Client: The target is the ATP synthase epsilon chain from Enterobacter sp.: MAMTYHLDVVSAEQQMFSGLVEKIQVTGSEGELGIFPGHAPLLTAIKPGMIRIVKQFGHEEFIYLSGGILEVQPGSVTVLADTAIRGQDLDEARALEAKRKAEEHIKSSHGDVDYAQASAELAKAIAKLRVIELTKKAM

The starting nanobody is: QLQLVESGGGLVQAGGSMRLSCAASGFIGNALMGWHRQAPGKQRELVAKIMGDYKYYDDSVKGRFTISRDNTKNTVYLQMNSLKVEDTAVYYCAAKILEGGEIYEYWGQGTQVTVSS

Folding the sequences together gives this model.
């Protein structure tokens, strides 16, 4: 029996996940984070990316996160997301179009601010496509 | 700098009720607000937290404690019912705010809760 802890993934609009998990992986402000049972307390910002959830009994779930807060406490981990979308709810055609548009925006960008905005758009689109890919594999 | 002031602590008989308040010196609408407690010789532990409509409770207090907030008063409450001797601790209010990509933590000075048998 694998050790577990309670995870809540909450967006402004709804609770995206609540239950016992074996571990998660999430993109933090300073890099990729793996949270296992007994992890030291932690409070950090989340960058656009995903959360990989390994549920009780080993099943995986993937959720796109646009940003937010990760709080780790003994026995309790909370992800407070700005925007969260479950992998099965992401629209692949829309994500592919968003990627194409962001790539064109980069090619036509003017100045550092415009380039940074286009790069952020691209990063979000790539993250959504990665979540879609991983969700299909886990299904 | 946000300041947090706890009030409402004191002595109460087991089985009794008590309401703690945490008054903030400024806006807390987007803050993760929480109550933590520390019993003598033990580490501080999370009791409950609230952000928006989301609420979390430690298993030891679930069903007995209720966290809430009043946005017009910038105040967070902890209603404690069916108190047990093991609830005896200093209770601390915390606010955790994400601004400009940085997280800021603010803590109150604590209020003592003593539950007598």
């Amino acid at each position: 029996m694998a050790m577990t802890y309670h995870l809540d993934v909450v967006s402004a609009e709804q609770q995206m996940f609540s239950g016992l998990v074996e571990k998660i992986q999430v993109t933090g402000s300073e890099g990729e984070l793996g949270i296992f049972p007994g992890h030291a307390p932690l409070l950090t910002a989340i960058k656009p990316g995903m959360i990989r959830i390994v549920k009780q009994f080993g099943h995986e779930e993937f959720i796109y996160l646009s940003g937010g807060i990760l709080e780790v406490q003994p026995g309790s981990v909370t992800v407070l997301a700005d925007t969260a979308i479950r992998g099965q709810d992401l629209d692949e055609a829309r994500a592919l179009e968003a990627k194409r548009k962001a790539e064109e925006h980069i090619k036509s960008s003017h100045g550092d601010v415009d380039y940074a905005q286009a790069s952020a758009e691209l990063a979000k689109a790539i993250a959504k496509l990665r979540v879609i890919e991983l969700t299909k594999k886990a299904m | 700098q946000l300041q947090l002031v706890e009030s409402g602590g004191g002595l109460v008989q087991a089985g009794g009720s008590m309401r703690l308040s945490c008054a903030a010196s400024g806006f807390i609408g987007n803050a993760l607000m929480g109550w933590h407690r520390q019993a003598p010789g033990k580490q501080r532990e999370l009791v409950a937290k609230i952000m928006g409509d989301y609420k979390y409770y430690d298993d030891s207090v679930k069903g007995r404690f209720t966290i809430s907030r009043d946005n017009t008063k910038n105040t967070v409450y902890l209603q404690m019912n069916s108190l047990k001797v093991e609830d005896t601790a200093v209770y601390y209010c915390a606010a955790k705010i994400l601004e400009g990509g940085e997280i800021y933590e603010y803590w109150g000075q604590g209020t003592q809760v003593t539950v007598s048998s």

Consultant: All structures and binding effects here are computed, and none has been checked by experiment.

Client: Numbering each chain sequentially, what does the binder mutant L32→Q + K49→T + K96→P do?

Consultant: It is predicted to be deleterious, so the start remains the reference. There, CDR1's L32 rests on target L80, while K49 in CDR2 and K96 in CDR3 form salt bridges with target E71. The mutant has no reliable pose, perhaps because both charges go and proline constrains the backbone.

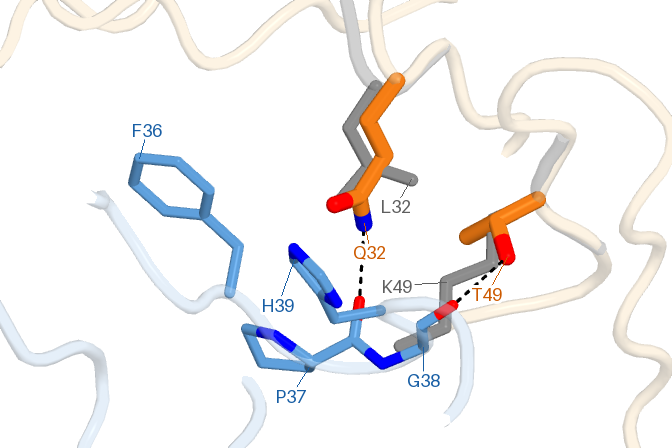
L32→Q + K49→T near target F36, P37, G38 and H39, with the old binder overlaid on the new pose, old side chains gray, new ones orange and target residues blue. Only one of the repeated predictions is pictured each time, with dashes for its possible hydrogen bonds; the description keeps to bonds found in a majority of the models.

Client: What about Y56→N + K96→L + L98→S?

Consultant: The calculation disfavors it. In the reference, CDR2's Y56 touches target S76, K96 meets target L43 and E71, and CDR3's L98 covers target G68 and I69. The mutant's placement is too uncertain to show what replaces these contacts.

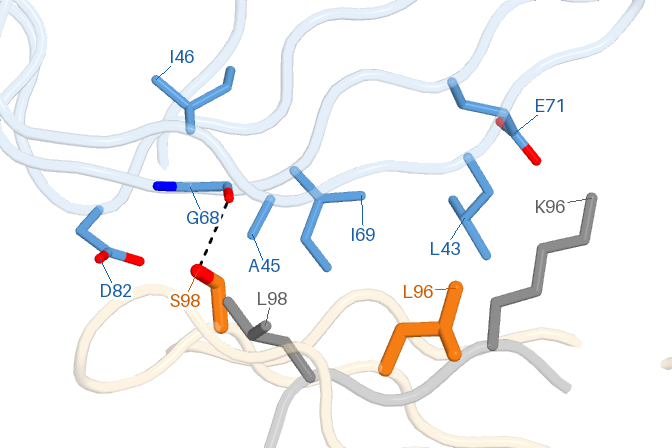
K96→L + L98→S with target L43, G68, I69 and E71.

Client: And M51→F + K96→D + L98→S?

Consultant: This is predicted to be damaging, and no dependable pose emerges. M51, in CDR2, originally lies against target L80. Aspartate at binder position 96 might repel target E71, though its effect is not isolated.

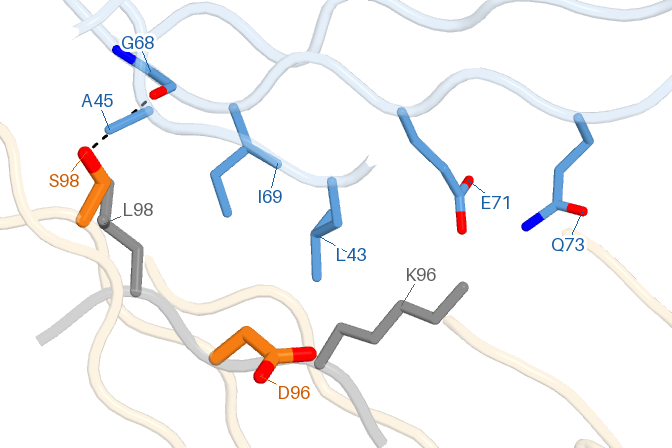
K96→D + L98→S with target L43, G68, I69 and E71.

Client: How does L32→Y + E105→L fare?

Consultant: It is predicted to be deleterious. It enlarges the side chain on target L80 and removes a CDR3 charge beside target L43. Without a trustworthy pose, the cause stays open.

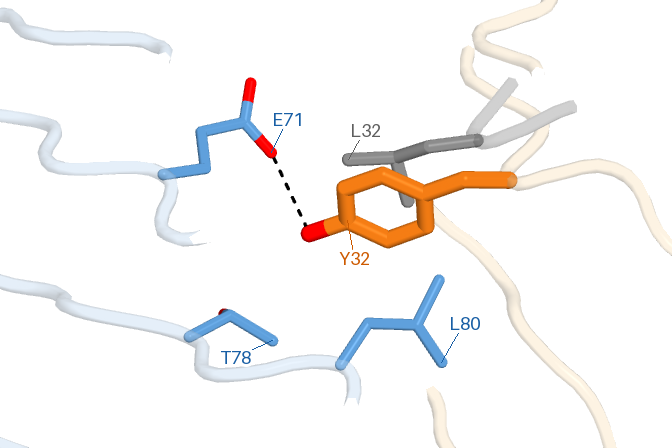
L32→Y with target E71, T78 and L80.

Client: What of L32→V + Y54→T + I103→L?

Consultant: It is disfavored by the calculation. The reference's Y54, in CDR2, hydrogen-bonds to target D8 and T78 and lies across V10 and L80, while CDR3's I103 rests on target L43, T44 and A45. Threonine may be too short to replace the ring, and valine offers less reach toward target L80, but the mutant cannot be placed confidently.

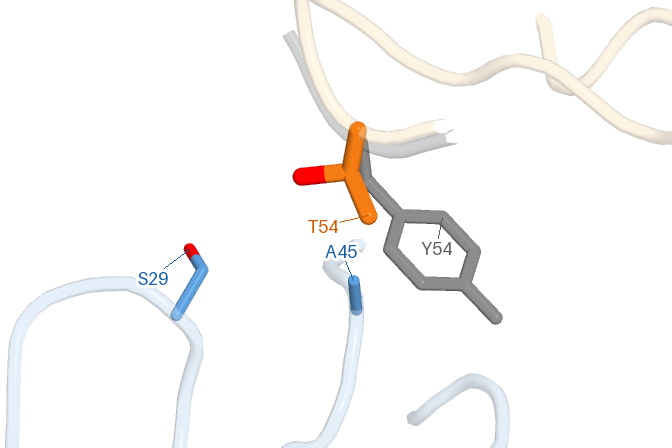
Y54→T near target S29 and A45, with the old binder overlaid on the new pose.

Client: And M51→F + Y56→N + K96→D?

Consultant: That combination is predicted to be damaging. The swaps alter side chains facing target L80, S76 and E71, respectively. Charge repulsion is again plausible, with no settled pose to confirm it.

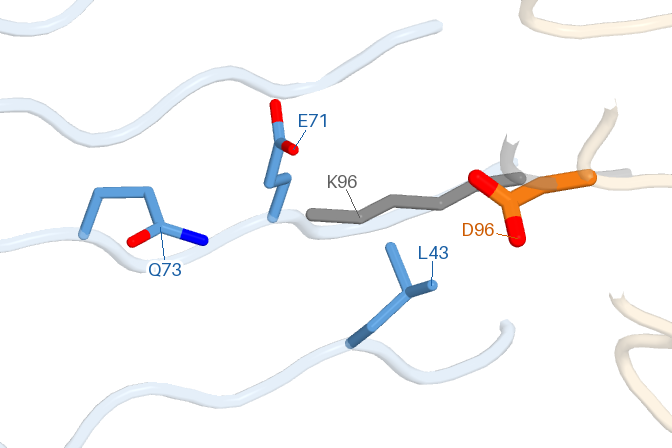
K96→D with target L43, E71 and Q73.

Client: What happens with M51→F + Y56→H?

Consultant: It is predicted to be beneficial and becomes the reference. Where methionine meets only target L80, F51 also reaches S11 and A12. H56 hydrogen-bonds to target S76, where tyrosine simply leans on it, and binder I103 gains contact with target I69. The broad phenyl ring plausibly covers its patch better, although either swap could contribute.

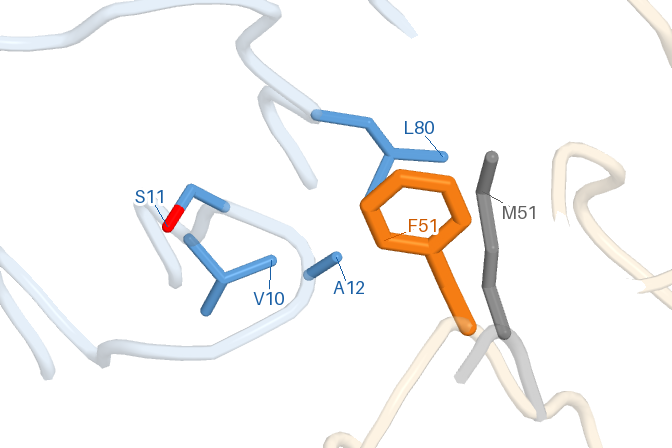
M51→F with target V10, S11, A12 and L80.

Client: How about D53→T + K96→I + L98→S?

Consultant: The calculation slightly favors it, so all three swaps enter the reference. S98 stays against target G68 and I69 and adds a hydrogen bond to the G68 backbone. I96 keeps contact with target L43 but gives up the salt bridge, so that bridge seems dispensable here. In CDR2, T53 only grazes target A12 and E13, losing D53's backbone hydrogen bond to A12.

Binder K49 and Y54 also lose hydrogen bonds to target T78 and D8, respectively, and F51 leaves target A12. These trades may explain the small margin.

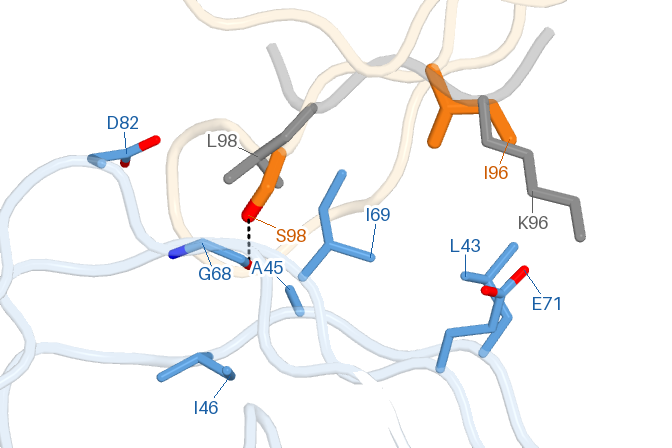
K96→I + L98→S with target L43, G68, I69 and E71.

Client: And H56→N + E99→R + G100→D?

Consultant: This is predicted to be slightly advantageous and is carried forward as the reference. By now H56 has no persistent target contact, and neither does its replacement. The same holds at CDR3 positions 99 and 100, so contacts do not explain the gain.

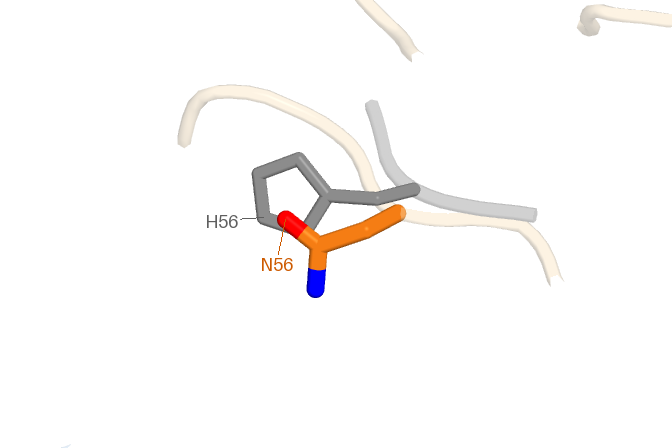
H56→N, with no target residue near enough to draw.

Client: What does F51→V + I103→L do?

Consultant: It is predicted to be strongly deleterious. The reference's F51 spans target V10, S11, L80 and A81, whereas valine reaches only L80. L103 adds target L43 and I69 to its contacts, and binder K49 regains its hydrogen bond to target T78. Losing the ring probably outweighs those additions, though leucine may carry its own cost.

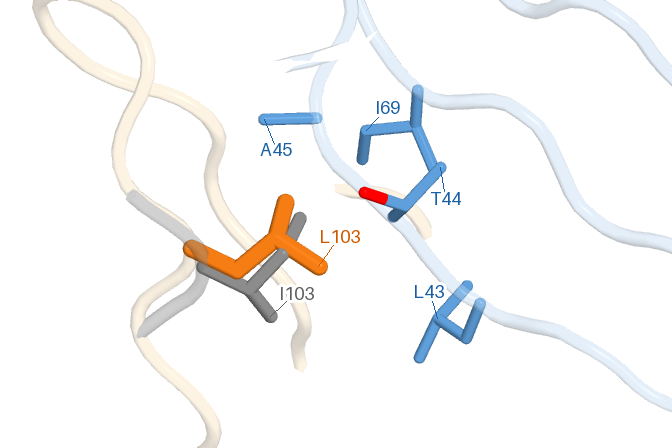
I103→L with target L43, T44, A45 and I69.

Client: What about F51→H + G101→W + I103→S?

Consultant: The calculation heavily disfavors it and gives no credible pose. Polar groups replace the hydrophobic ones on target V10 and L80 and on T44 and A45, which may weaken both patches. Tryptophan also adds bulk where CDR3's G101 just brushes target S29 and A45.

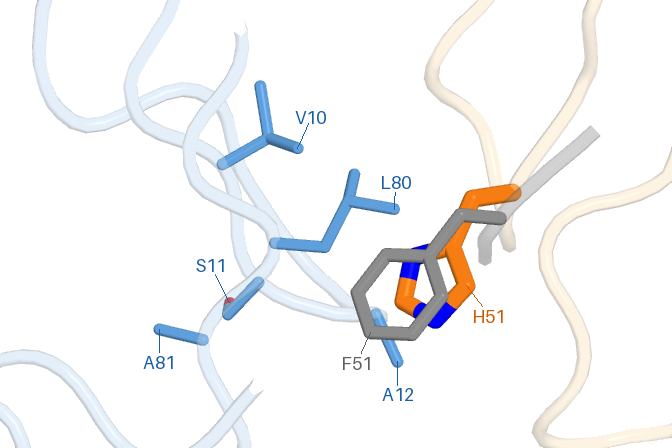
F51→H with target V10, S11, A12, L80 and A81.

Client: And F51→M + S98→Y + G101→W?

Consultant: It is predicted to be damaging. Y98 spreads over target A45, G67, G68, I69 and D82, hydrogen-bonding to the backbone of I46 and G68, and W101 reaches target K47 and P48. M51, however, retreats to target L80 alone. The added contacts do not rescue the mutant, which again suggests that the phenylalanine matters.

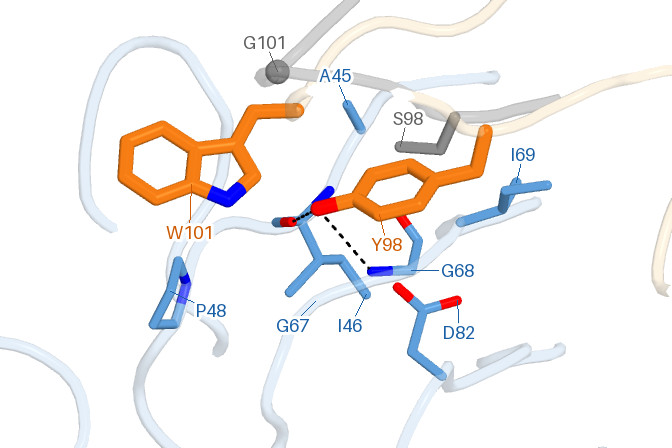
S98→Y + G101→W with target A45, I46, P48, G68 and D82.

Client: How does G29→V + L32→Y + I96→E turn out?

Consultant: It is disfavored by the calculation. Y32 keeps target L80 and adds a hydrogen bond to E71, but binder F51 loses target A81. CDR1's V29 skims target A12 as glycine does, and E96 skims target L43 and I69 as isoleucine does. An acid near target E71 or extra bulk at binder position 32 could be responsible.

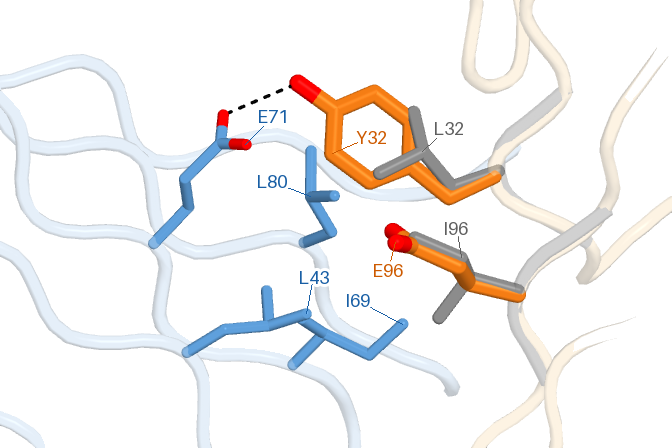
L32→Y + I96→E with target L43, I69, E71 and L80.

Client: What of Y54→H + S98→Y + E105→Y?

Consultant: This is predicted to be severely damaging, and its pose is unresolved. In the reference, Y54 hydrogen-bonds to target T78, S98 does so to target G68, and E105 hardly reaches target L43. Histidine may lack tyrosine's reach, but the swaps cannot be separated.

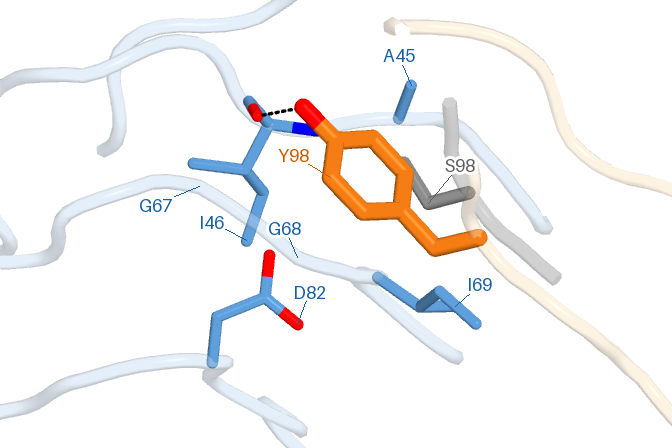
S98→Y with target A45, I46, G67, G68, I69 and D82.

Client: And Y54→Q + G101→I + E102→M?

Consultant: It is predicted to be highly deleterious. Q54 hydrogen-bonds to target D8 and touches V10 but loses T78 and L80, while binder F51 shifts from target A81 to A12. In CDR3, I101 reaches target K47, and M102, like glutamate, scarcely meets target A45. Losing the tyrosine's broad coverage is the likeliest cause.

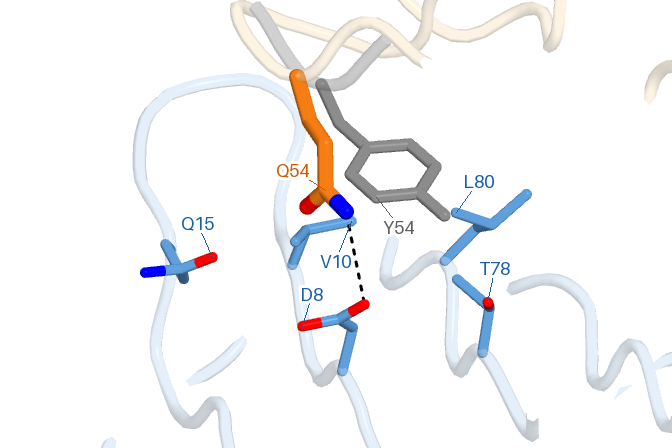
Y54→Q with target D8, V10, T78 and L80.

Client: Which design comes out best overall?

Consultant: The standing reference, carrying M51→F + D53→T + Y56→N + K96→I + L98→S + E99→R + G100→D. The calculation strongly favors it over the start, with moderate confidence in its interface. Its sequence is: QLQLVESGGGLVQAGGSMRLSCAASGFIGNALMGWHRQAPGKQRELVAKIFGTYKNYDDSVKGRFTISRDNTKNTVYLQMNSLKVEDTAVYYCAAIISRDGEIYEYWGQGTQVTVSS

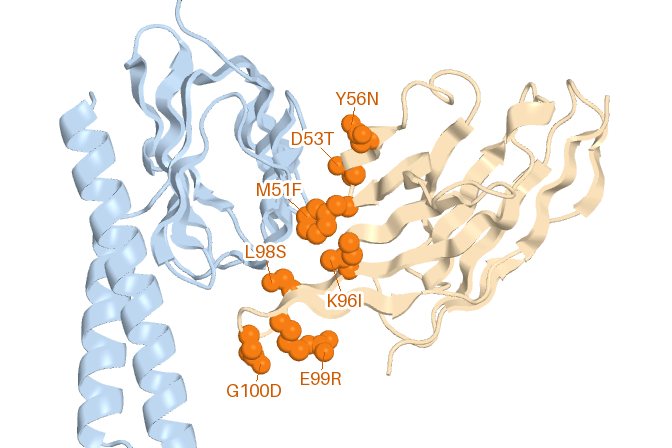
The final complex, with the target pale blue, the binder pale orange and side chains that differ from the start as orange spheres.

Client: What does this target want from a binder?

Consultant: The predictions favor two aromatics over the target's hydrophobic strand residues V10 and L80: binder F51, which extends to target S11 and A81, and Y54, which also hydrogen-bonds to target T78. Around them, the best model keeps the binder's aliphatic L32 on target L80, positive K49 against target E71, and hydrophobic I103 on target T44 and A45. A small hydrogen-bonding serine at binder position 98 appears to suit the target's G68 backbone.

The predictions argue against smaller or more polar replacements at binder positions 51 and 54, an acid at 96, and bulk at 32, 98 or 101, even when it adds contacts. Every mutant combines swaps, so these preferences for single positions remain inferences.